Side-chain substitutions in a minibinder for a bacterial M23 metallopeptidase

The starting design is a helical minibinder of 75 residues that lays its second helix across strands and loops of a bacterial M23 family metallopeptidase. Binding was never measured, and every structure and outcome here is a computed prediction.

Target: MQGKVVTAFRAPDNGKPNDGIDIEVPAGTSVKAAEGGTVIYAGGGLAEFGNTVLIRHDNGLVTVYGHADALKVERNQRVNKGDVIATAGKSGKTSTPKVHFEVRKNSVPVDPSKYLQ

Starting design: MTLLEKLKKNAKEFLREFKDMDFSDEDLYIFLNVFADLIVRDISDDEEIYKEFKKQYSLEEIVKVLYEIYLELKQ

Backbone model:
């Protein structure tokens, strides 16, 4: 994950606690899978996070990647750590280009910093 | 419009694009649990509304609503 964290875990994000972190990056920056897994959602149906990818990993882990400009994967696609899954953008409710990144353990948001090794 | 009515309307619009897709039971469970949280954020205009929603409805109750809508759309 490259870029500057501009909204920390649990900090206010659109008037609600941030369930992940927001990382400011130039628009068009490649968004890469944090771990290997299977894409279970890639679409634009969320108002807040816009174009979003959801990836299932081992051990009850799920990662969420929001605010994308373009999605480069589709549901059921297998990916490896570091594979490009989207390009960063301003979709949804953001005024600046960024990536909204969540890590969930058994569907519950956890601090992504614990999973950034 | 009540909070539940907002949830159902937003969920139906969101889930409509998935009516022709098959999910494994595992992936559907994960999908619905994660999206229950994300949809509640989408329909909550501010922190007070968000807190009220989370006070009135457990995640399990919200997931059940989403699952019932998903099944209705698949018919």
């Amino acid at each position: 994950m490259q870029g500057k964290v501009v909204t920390a875990f649990r900090a206010p994000d659109n008037g609600k606690p941030n369930d992940g972190i927001d990382i400011e990056v130039p628009a068009g920056t490649s968004v890469k899978a944090a771990e290997g897994g299977t894409v279970i959602y890639a679409g634009g149906g969320l108002a807040e996070f816009g174009n979003t990818v959801l990836i299932r990993h081992d051990n009850g882990l799920v990662t969420v990647y929001g605010h994308a400009d373009a999605l480069k994967v589709e549901r059921n696609q297998r990916v490896n750590k570091g594979d490009v899954i989207a390009t960063a953008g301003k979709s949804g409710k953001t005024s600046t280009p960024k990536v909204h990144f969540e890590v969930r353990k058994n569907s519950v948001p956890v601090d992504p910093s614990k999973y950034l090794q | 419009m009540t909070l539940l009515e907002k949830l159902k309307k937003n969920a139906k619009e969101f889930l409509r694009e998935f009516k022709d897709m098959d999910f494994s039971d595992e992936d559907l469970y994960i999908f619905l649990n994660v999206f229950a949280d994300l949809i509640v954020r989408d329909i909550s205009d501010d922190e007070e509304i968000y807190k009220e929603f989370k006070k009135q409805y457990s995640l399990e109750e919200i997931v059940k609503v989403l699952y019932e809508i998903y099944l209705e759309l698949k018919q």

On binder helix 2, I30, F31, V34, F35 and L38 cover a largely nonpolar surface that includes target I40, Y41, L46, F49 and L54. Binder D27 and D37 form salt bridges with target R56 and R104, respectively, and binder R41 with target D13 and E48. Helix 1 leans on target Y41, the following loop meets target R75, and helix 3 lies beside target G15 to P17. Below, residues belong to the binder unless marked as the target's, and the working design is the best one so far.

1. L38->M is predicted to leave binding about the same. Methionine keeps leucine's contacts with target L46 and F49 and also reaches target V64, while D42 loses touch with target L46. The site appears to accept either nonpolar chain, and the starting design remains the working design.

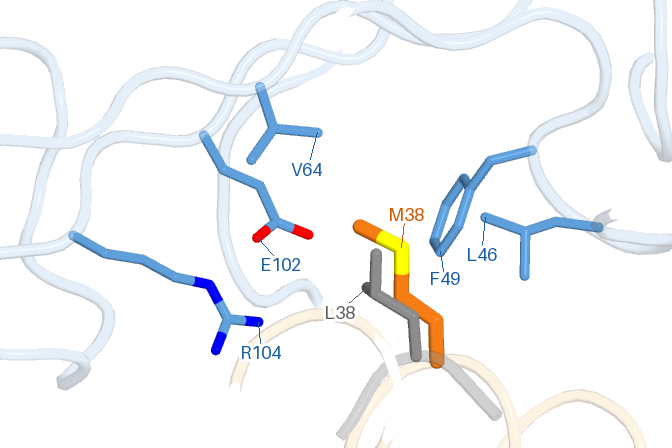
L38->M, with the old side chain gray, the new one orange, and target L46, F49 and V64 among the blue residues. Only one of the repeated predictions is pictured each time, with dashes for its possible hydrogen bonds; the text counts only contacts that most of the models share.

2. E47->Q makes little difference to predicted binding. The backbone hydrogen bond to target G15 fades to a glancing contact, which suggests that neither this bond nor the charge contributes much.

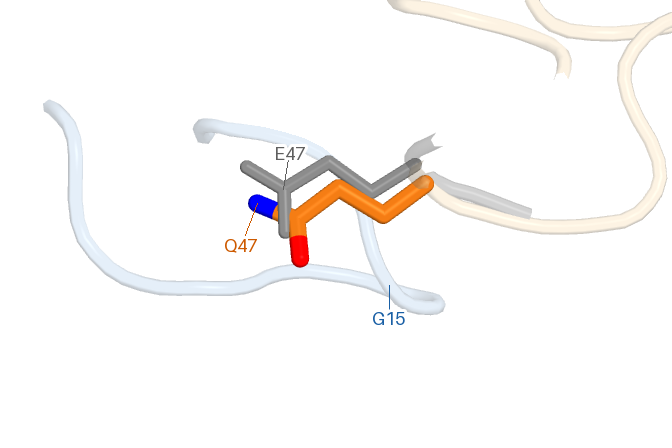
E47->Q beside target G15.

3. R41->K is predicted to diminish binding. Lysine still meets target K16, P17 and F49 and finds a salt bridge to target D19, but gives up those to target D13 and E48 and the hydrogen bond to the target D13 backbone. A single amino group probably cannot span the partners of arginine's broad guanidinium group.

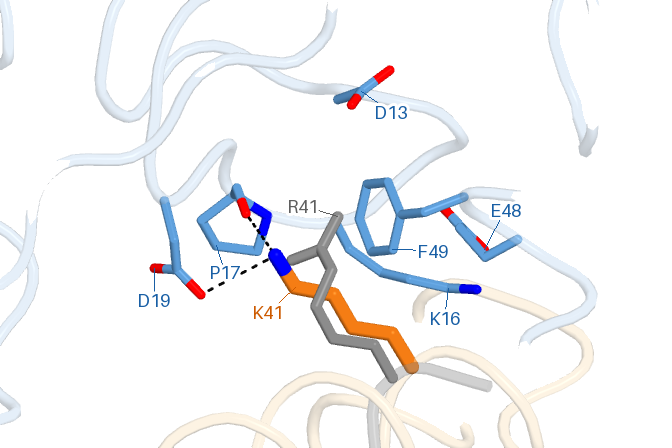
R41->K among target D13, K16, P17, D19, E48 and F49.

4. With F31->Y, predicted binding diminishes. The ring trades target Y41 for target I40, which D27 and I30 cease to touch, and D22 loses its backbone hydrogen bond to target R75. Accommodating the added hydroxyl may unsettle the neighbouring packing.

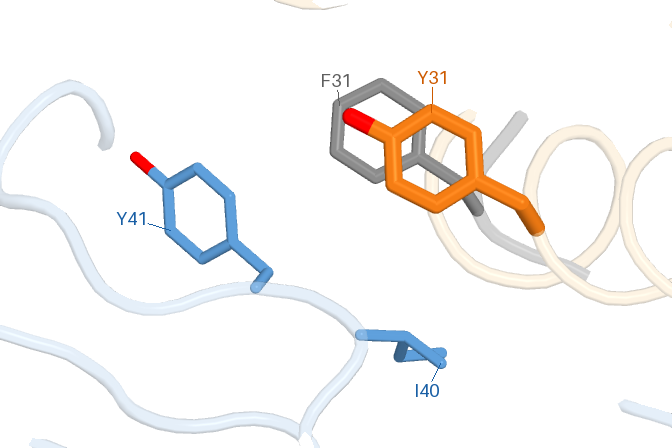
F31->Y with target I40 and Y41.

5. M21->L/L38->M/D42->Q leaves predicted binding essentially level. L21 and M38 preserve their predecessors' contacts. Glutamine removes a negative charge near target E48 but loses the hydrogen bond to that residue's backbone, so gains and losses may cancel. The set is not kept.

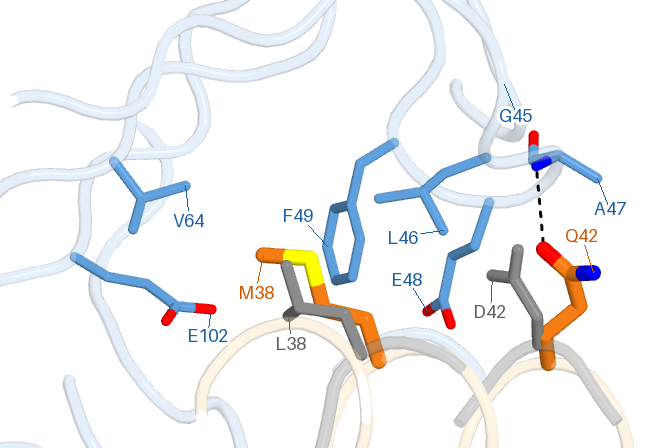
D42->Q and L38->M near target L46, A47, E48 and F49.

6. F18->I/D22->Q/F31->L is predicted to have little effect on binding. Both aliphatic replacements still rest against target Y41, Q22 retains the backbone hydrogen bond to target R75, and E17 gains a hydrogen bond to target Y41. In this combination, the aromatic rings seem dispensable.

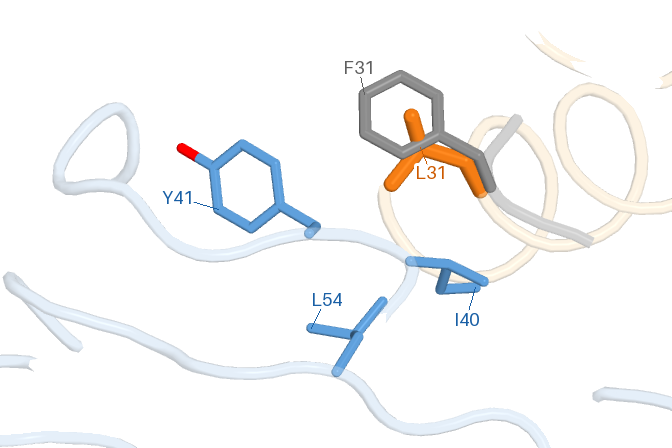
F31->L with target I40, Y41 and L54.

7. M21->L alone is predicted to boost binding, and it enters the working design. Leucine only grazes target R75, where methionine lay against it, but D20 now engages that arginine through a salt bridge and a backbone hydrogen bond. The benefit may therefore come from a repositioned loop.

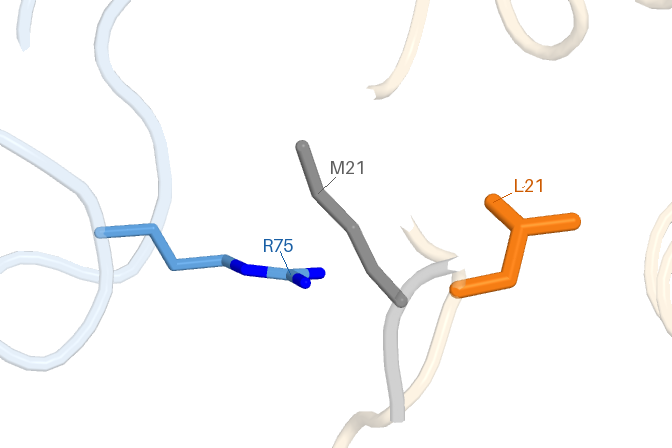
M21->L beside target R75.

8. After S44->A, predicted binding holds steady. The hydrogen bond to target K16 comes from the binder's backbone and survives, so the serine hydroxyl appears unnecessary. The working design keeps serine.

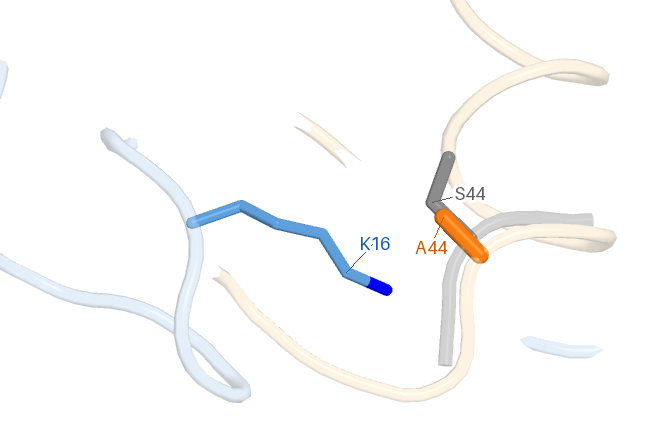
S44->A beside target K16.

9. D22->T/F35->M/Y70->F is predicted to boost binding, and all three substitutions are carried forward. Flexible M35 touches target Y41 as well as the original partner, target L46. T22 makes a backbone hydrogen bond to target R75 and L21 settles against it, while D20 lets go. Position 70 has no lasting target contact before or after. Better packing is a plausible cause, but no single substitution can be credited.

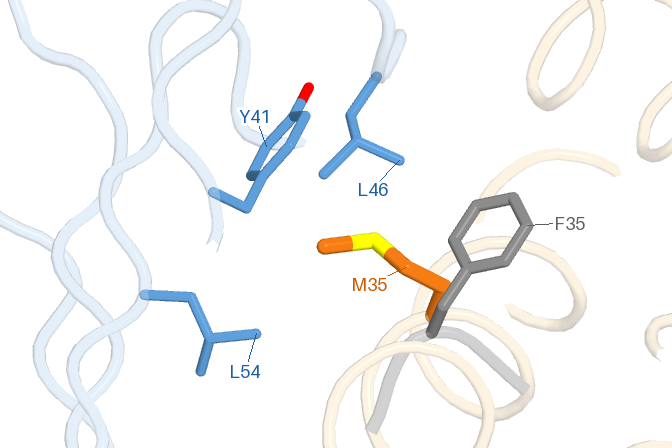
F35->M with target Y41, L46 and L54.

10. E26->R/D27->E/D42->H is predicted to diminish binding sharply. R26 leaves target R56, perhaps through charge repulsion. E27 keeps the salt bridge to that arginine but loses target I40, and H42 lacks aspartate's hydrogen bond to the target E48 backbone. T22 and F23 also lose contacts with target R75, so the damage may have several sources.

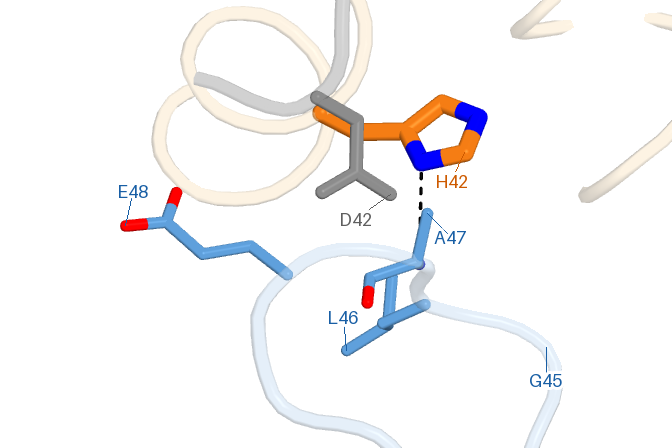
D42->H near target G45, L46, A47 and E48.

11. Predicted binding diminishes greatly with D27->Q/I30->V/R41->N. The neutral amides forfeit the salt bridges that D27 made to target R56 and R41 to target D13 and E48. The shorter valine no longer reaches target I40 or V62. A new salt bridge from E26 to target R56 apparently cannot make up for these combined losses.

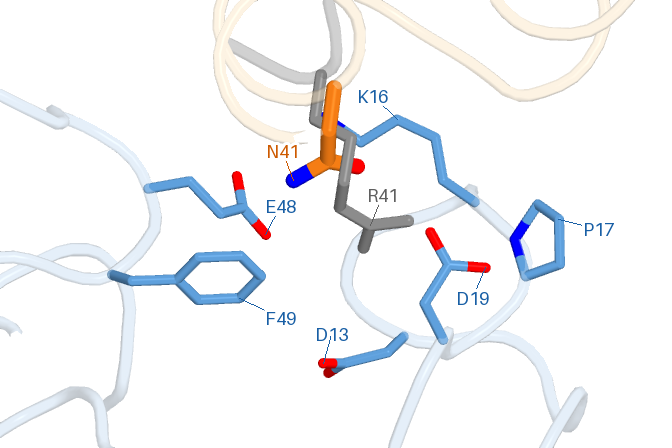
R41->N among target D13, K16, P17, E48 and F49.

12. L38->M/D42->Q/V65->I is predicted to diminish binding. M38 packs as leucine did, and position 65 makes no stable contact with the target. Q42 again loses the hydrogen bond to the target E48 backbone. That is a possible cause, although the same loss was tolerated in trial 5, where M21->L may have offset it.

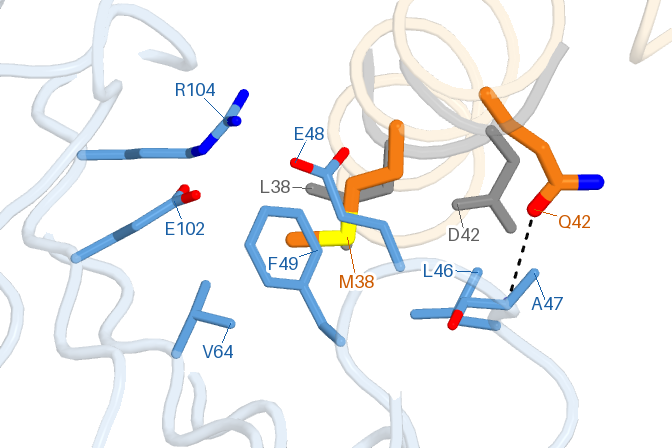
L38->M and D42->Q with target L46, A47, E48 and F49.

13. R41->K, now made in the updated working design, again diminishes predicted binding. Lysine once more exchanges target D13 and E48 for target D19. The repetition suggests that arginine's shape matters beyond its positive charge.

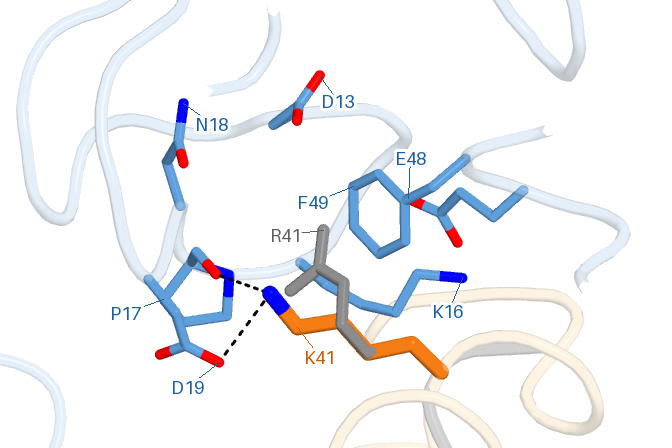
R41->K near target D13, K16, D19 and E48.

14. For L21->A/D42->S/E47->Q, the prediction is diminished binding. Alanine scarcely reaches target R75. Serine keeps the hydrogen bond to the target E48 backbone but loses its hold on target A47, and Q47 drops the bond to target G15. Since E47->Q alone was neutral earlier, the other two substitutions are likelier causes.

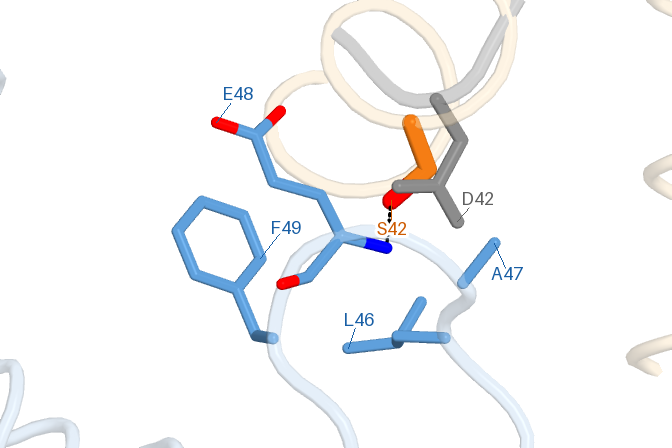
D42->S beside target L46, A47, E48 and F49.

15. L38->M on its own leaves the working design's predicted binding much as it was. Both side chains lie against target L46 and F49, and leucine is retained. This points toward D42->Q or V65->I as the source of the decline in trial 12.

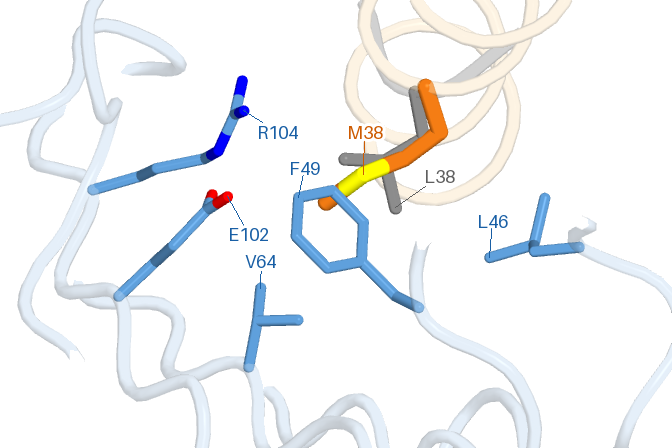
L38->M with target L46, F49 and V64.

16. E17->K/R41->K/D42->Q is predicted to diminish binding severely. K17 gains a hydrogen bond to the target G45 backbone, but F14 loses target Y41 and G45. K41 lacks arginine's salt bridges to target D13 and E48, and Q42 disengages from the target. Weakening adjacent polar anchors together may compound the cost.

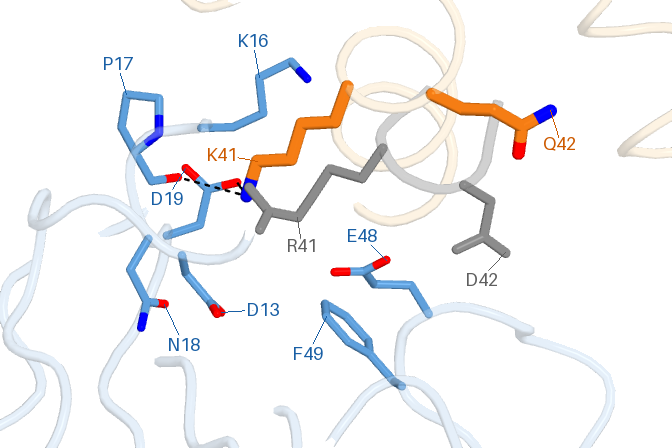
R41->K and D42->Q near target D13, K16, P17, D19 and E48.

17. F23->V greatly diminishes predicted binding. Valine still touches target R75, so the local contact does not explain the size of the effect. Elsewhere, E26, I30 and M35 lose target R56, V62 and Y41, respectively, hinting that the large ring helps position helix 2.

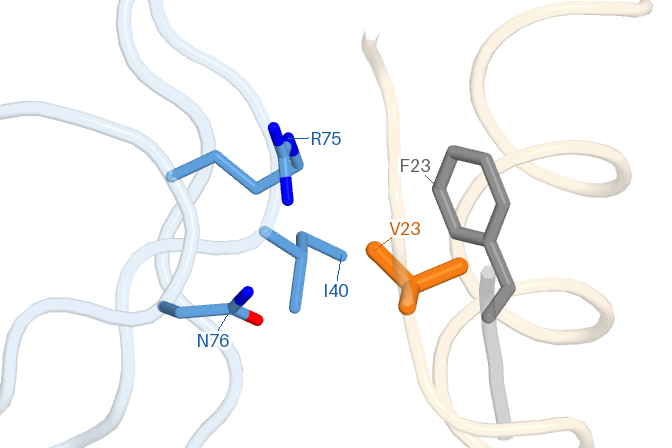
F23->V with target I40, R75 and N76.

The best design overall comes from trial 9 and carries M21->L/D22->T/F35->M/Y70->F. Together these substitutions are predicted to boost binding greatly over the start, and the interface is modelled with confidence.

Final design: MTLLEKLKKNAKEFLREFKDLTFSDEDLYIFLNVMADLIVRDISDDEEIYKEFKKQYSLEEIVKVLYEIFLELKQ

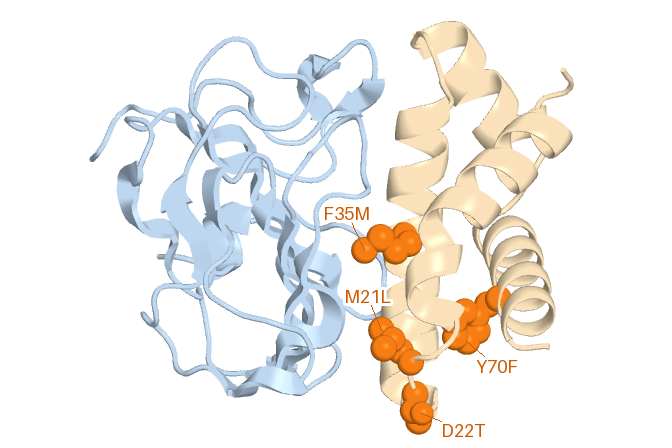
The final complex, with the target pale blue, the binder pale orange, and side chains that differ from the start as orange spheres.

Against this target, the predictions favor a helix with a nonpolar face bordered by closely fitted polar groups. I30, F31, V34, M35 and L38 cover the patch around target I40, Y41, L46, F49 and L54, assisted by F14 and F18. Arginine is preferred at 41, where it bridges target D13 and E48. Aspartate at 42 appears to suit the backbone of target A47 and E48 despite the nearby like charge, and D27 pairs with target R56, although neither position was varied alone. Beside target R75, the favored loop has leucine at 21 and phenylalanine at 23, while T22, M35 and F70 are supported only as a set.

The predictions tolerate methionine at 38, alanine at 44, glutamine at 47 and, in the combination tried, aliphatic residues at 18 and 31. They argue against lysine at 41, tyrosine at 31, valine at 23, and combinations that disturb several polar anchors at once.